Antibody variants against a TIGR03792 family protein

The starting design was an antibody Fv of 225 residues, and it had no reliably predicted way of sitting on its target, a TIGR03792 family protein from Actinomycetota. All structures and binding effects described here were computed, and only experiments could confirm them.

Target sequence: MVIEFLTFEVDPAERDEWLAEEERHWSRYLESRPGFAGKEMWVDDDDPGRVHAIIRWESQQAWDDVPRADVAAVDEAMGEWCREAAMRAFRVIRDC

Starting design: VH: QITLKESGPTLVKPTQTLTLTCTVSGFSLTEHNIHWIRQPPGKALEWLGVIIIRWKTYYNAAFMSRLTITKDNSKNQVVLTMNNMDPVDTATYYCARLFDPVEGEDYWGQGTLVTVSS VL: DIQMTQSPSSLSASVGDRVTITCKASQDVKRSVAWYQQKPGKAPKLLIYDASNRFTGVPDRFSGSGYGTDFTFTISSLQPEDIATYFCQQQYIVAYTFGQGTKLEIK

Structure prediction before any mutation:
């Protein structure tokens, strides 16, 4: 299990609309991918403009297999709603 | 019912500009990318380019100097323009909505044969 | 651009035969390969996507396999209606290049 951990800074006033667009484009796309194992969206109640996406992949290969052309197309579909993310990768070493 | 249909001239003279129109029905160009592919008689399929839902275009490097793809979402039309046509450009031209893992669908137009000759 | 080298360019087989066609990519395309069937005068039809997944409505005699650069398409028991030209295509990165095609004939 590999975790793709994303951090977004969004305008709090636009957050809910951004979340709807992100689900419409990114979540729909990711659900189609072999080895996609789930996604959570986290908000910090003390920092309403900060949103995290926690994406679970069954393996590093499943994540690596995502076509670059697909990533580009989904980013283009987001259009003006596209936001930069800081990314961290983690490997799950214990499952409780 | 989802359809794509290519239309335009079937005969073009060398050096002229080809303009083909792909008219789509049953879906929105705001939600789907459209590809152009051609096939010279008896030969392989050649991918020409794609227009993305937000107007970004990508082209095959071999054609990019003389190829333009545009669209009008409200008219359900995608337009291929190819300059400086040569007899080697004789082919059947297809527009297609290629496989999309989200929708799980693949649709091609019937194709239109364009002959380039004097 | 990624080249897709398909072989053989043509082949002839009998009804009931197992038919195998290969496709080699000039660089790693992961599993992002599609296979198409094209009958004379018709647009291509998608058979296989992501190297091994059958498209909706495709008979189970059609299959694909491979990863990275080497890909195989198989018809387990050739039927008369399978006379066509078959193409591979990579979908990993733009431009979405096709193989040269394999013309399949029935003896």
């Amino acid at each position: 299990m590999v975790i793709e951990f994303l951090t977004f800074e969004v305008d709090p006033a636009e957050r809910d609309e951004w979340l709807a667009e992100e689900e419409r484009h990114w979540s729909r796309y990711l659900e189609s991918r072999p080895g996609f194992a789930g996604k959570e969206m986290w908000v910090d109640d003390d920092d309403p403009g900060r949103v995290h996406a926690i994406i679970r992949w069954e393996s590093q290969q499943a994540w690596d297999d995502v076509p670059r052309a697909d990533v580009a197309a989904v980013d283009e579909a987001m259009g003006e709603w596209c936001r930069e993310a800081a990314m961290r990768a983690f490997r799950v070493i214990r499952d409780c | 019912q989802i359809t794509l249909k290519e239309s335009g001239p079937t005969l073009v003279k060398p050096t002229q500009t080809l303009t083909l129109t792909c008219t789509v029905s049953g879906f929105s160009l705001t939600e789907h990318n459209i590809h152009w592919i051609r096939q010279p008689p008896g030969k392989a399929l050649e991918w020409l380019g794609v227009i993305i839902i937000r107007w970004k275009t990508y082209y095959n490097a071999a054609f990019m100097s003389r190829l333009t793809i545009t669209k009008d979402n409200s008219k359900n039309q995608v337009v291929l323009t190819m300059n400086n046509m040569d007899p080697v450009d004789t082919a059947t031209y297809y527009c297609a909505r290629l496989f999309d893992p989200v929708e799980g669908e693949d649709y091609w137009g019937q194709g239109t044969l364009v002959t380039v000759s004097s | 651009d990624i080249q897709m080298t398909q072989s053989p360019s043509s082949l002839s087989a009998s009804v009931g035969d197992r038919v195998t066609i290969t496709c080699k990519a000039s660089q790693d395309v992961k599993r992002s390969v599609a296979w198409y069937q094209q009958k004379p005068g018709k647009a291509p039809k998608l058979l296989i996507y992501d190297a091994s997944n059958r498209f909706t409505g495709v008979p189970d005699r059609f299959s694909g396999s491979g990863y990275g650069t080497d890909f195989t398409f198989t018809i387990s028991s050739l039927q008369p209606e399978d006379i066509a030209t078959y193409f591979c295509q990579q979908q990993y990165i733009v431009a979405y290049t096709f193989g040269q095609g394999t013309k399949l004939e029935i003896k």

Residues are numbered sequentially along each chain, without an antibody numbering scheme. Each variant was made from the baseline, meaning the best design up to that point, and compared with it.

1. Light-chain I93D, in CDR-L3, made predicted binding much stronger and became the baseline. The Fv now took a defined position, with the aspartate just brushing target R68 and A69. A negative charge probably suited the neighbourhood of that arginine better than a hydrophobic isoleucine, although no salt bridge appeared and such slight contact did not fully explain the gain.

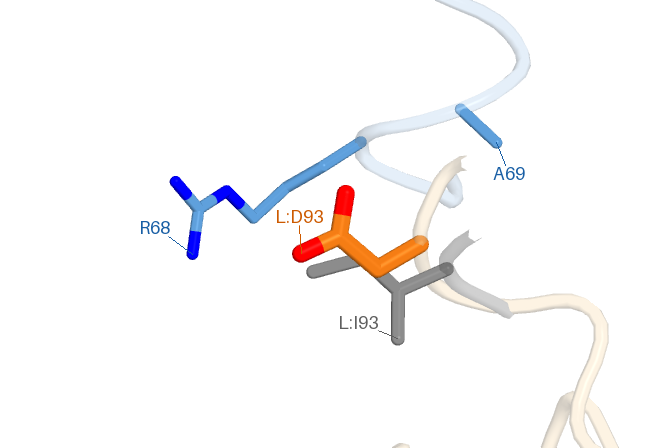
Light-chain I93D, with the old side chain in gray, the new one in orange, and target R68 and A69 in blue. Here and below, any dashes link polar atoms that lie close in one sampled model; the text follows the consensus of the predictions, so the two can differ.

2. Light-chain S32L/Y92E gave much weaker predicted binding and was dropped. In the baseline, the serine in CDR-L1 grazed target D65 and P67, while the tyrosine in CDR-L3 lay against target P67 and R68 and made backbone-to-backbone hydrogen bonds with R68 and A69. The variant could not be placed reliably. Added bulk at the serine, loss of the aromatic ring, or both could have been responsible.

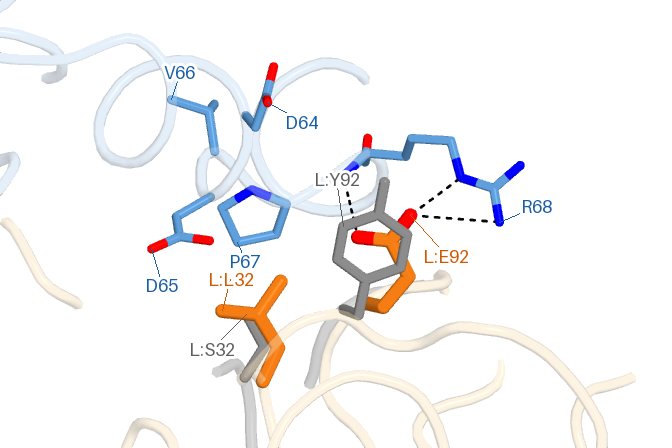
Light-chain S32L/Y92E beside target D64 through R68.

3. With light-chain S32R, predicted binding was much weaker, and the baseline stood. The serine's marginal contact with target D65 and P67 gave way to an uncertain complex. Arginine could in principle have paired with the aspartate, but it may have been too long for the available space.

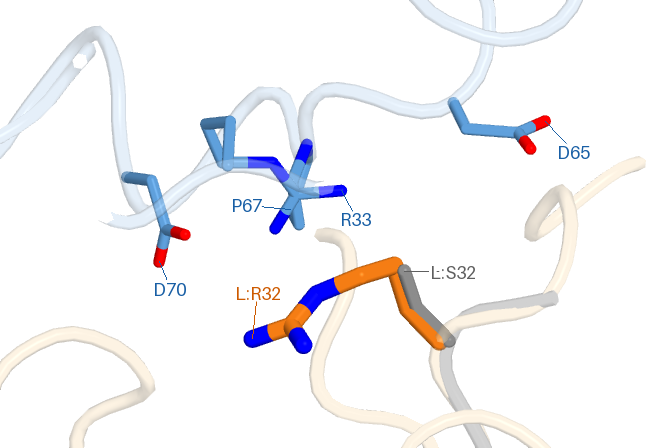
Light-chain S32R, laid onto the earlier design's pose, with target R33, D65, P67 and D70.

4. Light-chain S32Y left predicted binding much weaker and was discarded. With a ring replacing the small hydroxyl side chain near target D65 and P67, the Fv lost its defined position. Charged and neutral replacements had now fared alike, which pointed to size as the likely problem.

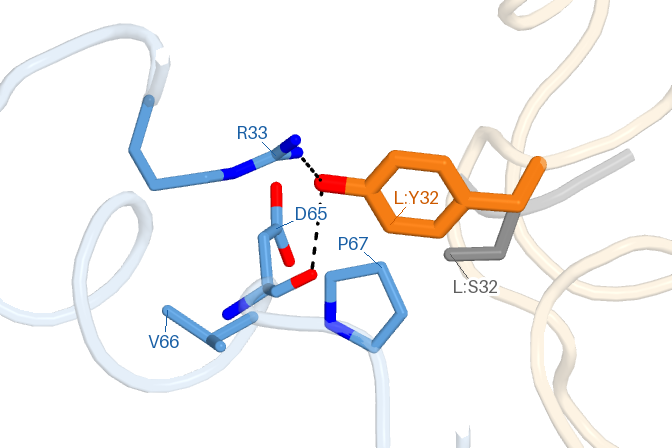
Light-chain S32Y near target R33, D65, V66 and P67.

5. Heavy-chain V102I with light-chain K30R left predicted binding essentially unchanged, and neither was kept. The valine in CDR-H3 rested against target R28 and Y29, and isoleucine also reached target S32. In CDR-L1, arginine preserved the lysine's packing with target D64 and D65 and added a hydrogen bond to the D64 backbone. Both mutations conserved the original chemistry, and their extra contacts brought no net benefit.

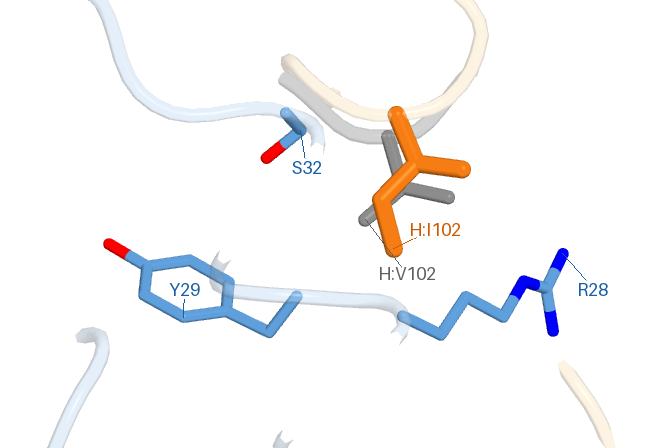
Heavy-chain V102I with target R28, Y29 and S32.

6. For light-chain K30L, predicted binding was much weaker, so the lysine stayed. It had lain against target D64 and D65, whereas the leucine variant had no dependable placement. Since arginine had been tolerated here, this acidic patch probably favored a long, positively charged partner over a purely hydrophobic one.

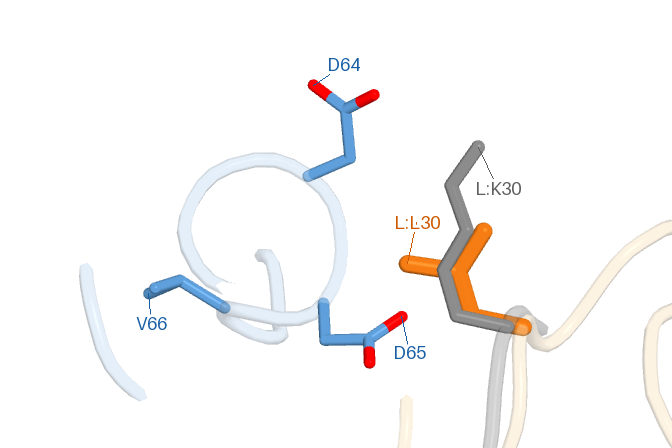
Light-chain K30L beside target D64, D65 and V66.

7. Heavy-chain I34V with light-chain Y96F made no appreciable difference to predicted binding, and the baseline remained. Neither residue at the CDR-H1 position made lasting contact with the target. In CDR-L3, phenylalanine met target A69 as tyrosine had, suggesting that the hydroxyl was dispensable. Elsewhere, packing against target E76 passed from heavy-chain Y58 to heavy-chain R54, light-chain D93 settled against target R68, and light-chain V94 lost its packing with target A69.

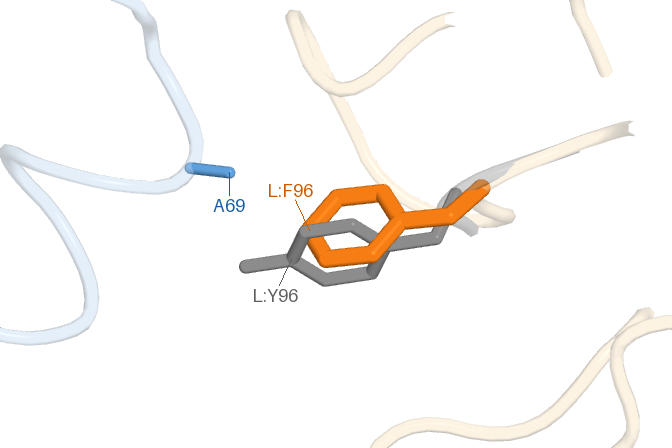
Light-chain Y96F next to target A69.

8. Heavy-chain W55G with light-chain Y96T produced stronger predicted binding, and both entered the baseline. Neither tryptophan nor glycine at the CDR-H2 position touched the target consistently, and threonine gave up the tyrosine's contact with target A69. The contacts therefore did not explain the gain. Removing bulky rings may have let the loops settle better, but neither mutation was tested alone.

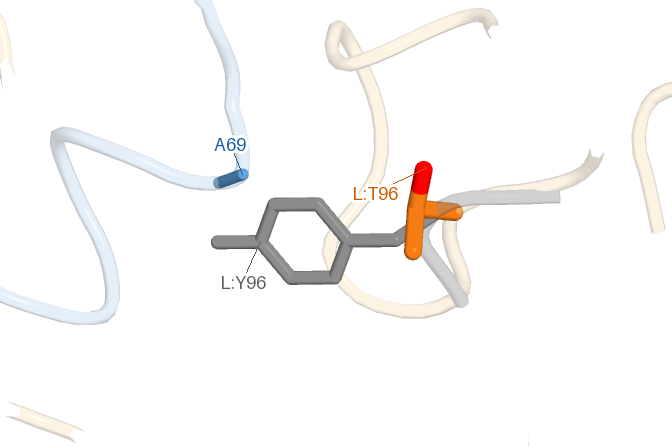
Light-chain Y96T next to target A69.

9. Light-chain S32F/V94M led to much weaker predicted binding and was not carried forward. The serine had skimmed target D65 and P67, and the valine in CDR-L3 had rested on target A69. Afterwards the Fv's position was uncertain. Either larger side chain could have crowded the interface, although the earlier results cast suspicion on the phenylalanine.

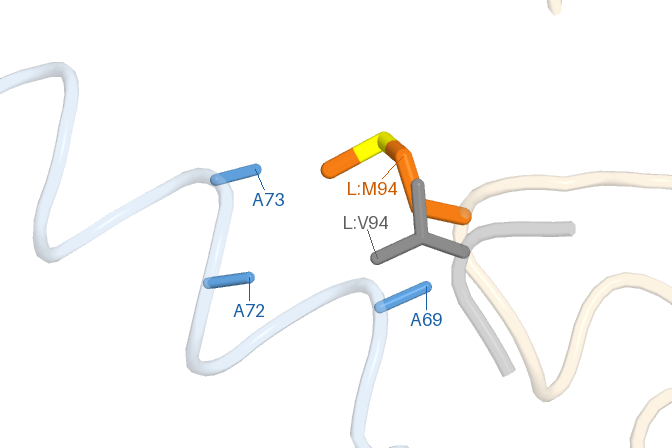
Light-chain V94M with target A69, A72 and A73.

10. After light-chain R31Q/S32G, predicted binding was much weaker, and the baseline was retained. The arginine had packed against target D65 and formed a salt bridge with it, while glutamine only grazed target R33, P34 and D65. Glycine lost the serine's faint contacts with target D65 and P67. The missing charge or a more flexible CDR-L1 might have been the cause, and this pair could not separate them.

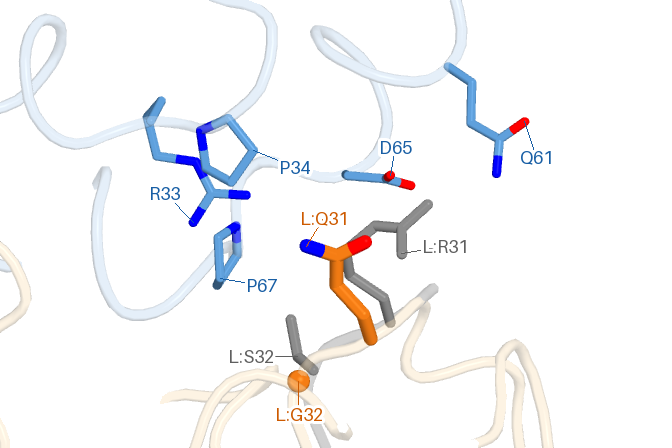
Light-chain R31Q/S32G with target R33, P34, Q61, D65 and P67.

11. Heavy-chain V102W made predicted binding weaker and was set aside. Tryptophan kept the valine's contacts with target R28 and Y29 and extended to V74, so lost packing at this position was not the explanation. Given that isoleucine had been tolerated, the site seemed to accommodate a modest aliphatic side chain more comfortably than a large ring system.

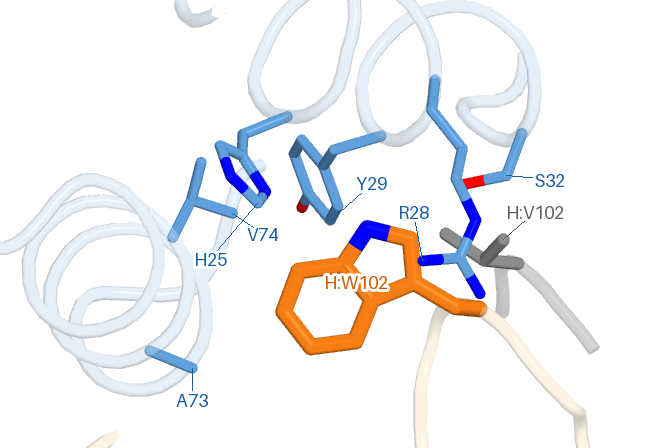
Heavy-chain V102W among target H25, R28, Y29, S32, A73 and V74.

12. Light-chain S32F alone gave much weaker predicted binding, leaving the baseline in place. Once again, replacing the serine beside target D65 and P67 left the complex poorly defined, consistent with crowding. This mutation was enough to account for variant 9, so the effect of light-chain V94M remained unknown.

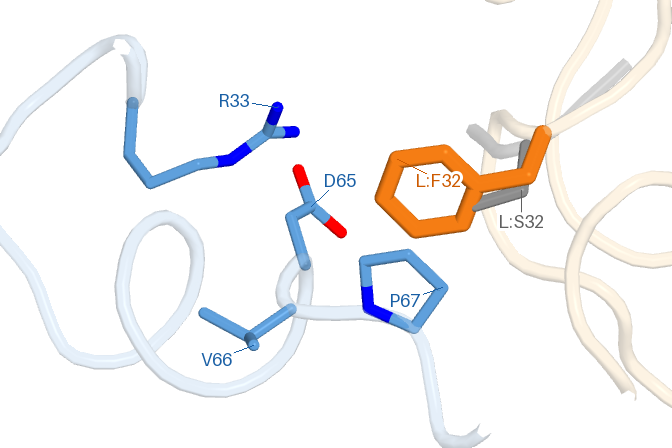
Light-chain S32F near target R33, D65, V66 and P67.

13. With heavy-chain I52Y, predicted binding became much stronger, and this variant was the new baseline. The isoleucine in CDR-H2 had packed only against target E76, whereas tyrosine also covered A72 and A73. Its neighbours, heavy-chain I53 and R54, gained backbone hydrogen bonds to target E76, and R54 packed against that residue too. The broad ring probably suited the helix face left open by the small alanines and helped seat the loop around the glutamate.

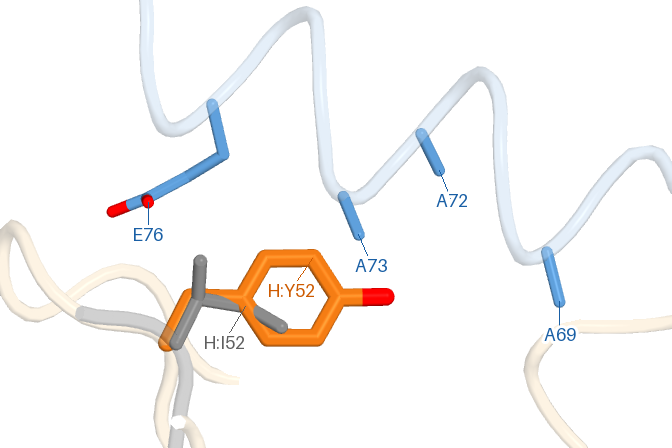
Heavy-chain I52Y with target A69, A72, A73 and E76.

14. Light-chain R31P/D50N left predicted binding about level and was not adopted. Proline still lay against target D65 but could not form the arginine's salt bridge, and light-chain K30 lost its packing with target D64. In CDR-L2, asparagine traded the aspartate's glancing contact with target R33 for one with P34. The salt bridge thus seemed dispensable in this setting, hinting that the glycine mattered in variant 10, though the baselines and replacements differed.

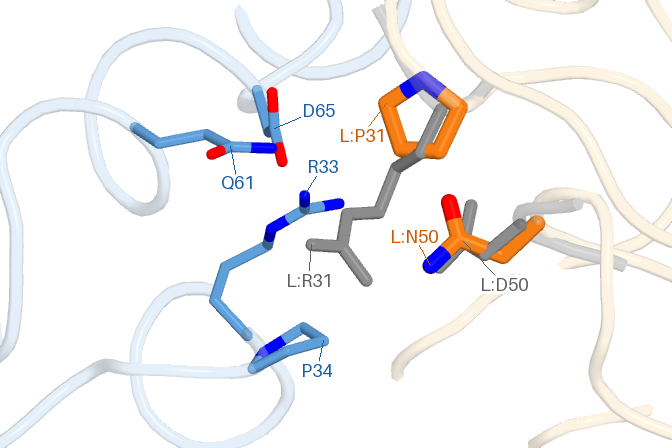
Light-chain R31P/D50N with target R33, P34, Q61 and D65.

15. For heavy-chain E103V with light-chain A51S, predicted binding was much the same, and neither was retained. The glutamate in CDR-H3 had formed a salt bridge with target R28, which valine merely brushed. The CDR-L2 position had no persistent target contact before or after. Salt bridges often contribute little because the paired charges must give up contact with water, which may have applied here.

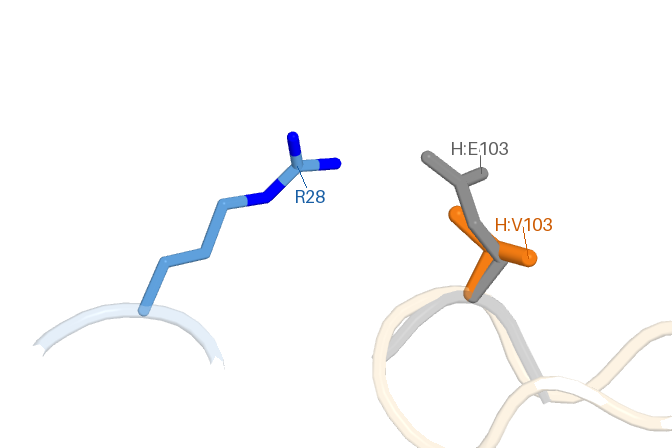
Heavy-chain E103V beside target R28.

16. Heavy-chain I53M had no clear effect on predicted binding, so the isoleucine stayed. Methionine kept both the backbone hydrogen bond to target E76 and the packing against A77, as might be expected of another hydrophobic residue. Heavy-chain Y52 lost its packing with target A72, and heavy-chain G55 and K56 lost their backbone hydrogen bonds to target E76. The contacts did not reveal why those losses were tolerated.

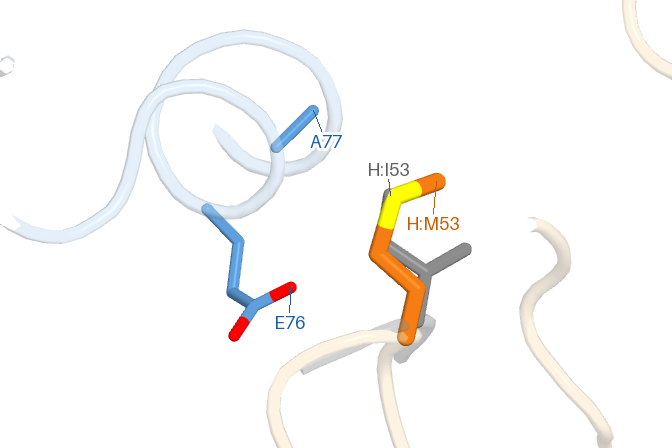
Heavy-chain I53M with target E76 and A77.

The best design overall was variant 13, which carried heavy-chain I52Y/W55G and light-chain I93D/Y96T. Its interface was modelled with confidence, and its predicted binding was much stronger than that of the start.

Final design: VH: QITLKESGPTLVKPTQTLTLTCTVSGFSLTEHNIHWIRQPPGKALEWLGVIYIRGKTYYNAAFMSRLTITKDNSKNQVVLTMNNMDPVDTATYYCARLFDPVEGEDYWGQGTLVTVSS VL: DIQMTQSPSSLSASVGDRVTITCKASQDVKRSVAWYQQKPGKAPKLLIYDASNRFTGVPDRFSGSGYGTDFTFTISSLQPEDIATYFCQQQYDVATTFGQGTKLEIK

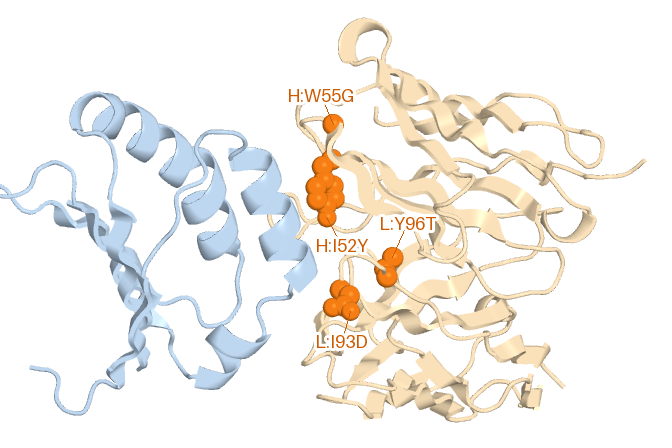
The whole final complex, with the target in pale blue, the binder in pale orange, and side chains that differ from the start as orange spheres.

On the heavy chain, the predictions favored tyrosine at position 52, lying across target A72, A73 and E76, with the backbone of heavy-chain residues 53 to 56 hydrogen bonding to that glutamate. Either isoleucine or methionine at heavy-chain 53 suited target A77. Heavy-chain P101 and V102 covered the patch around target R28 and Y29, where position 102 did better with a modest aliphatic side chain than with tryptophan.

On the light chain, the predictions favored lysine or arginine at position 30 against target D64 and D65, a small serine at 32, and aspartate at 93 near target R68. Light-chain Y92 and V94 held the target's P67 to A69 stretch, and light-chain framework Y67 met target Q61 and D65, although none of these binder residues was tested alone. Glycine at heavy-chain 55 and threonine at light-chain 96 were favored as a pair, while the salt bridges from light-chain R31 and heavy-chain E103 appeared replaceable. The clearest things to avoid, by these predictions, were a bulky side chain at light-chain 32 and a hydrophobic replacement for the positive charge at light-chain 30.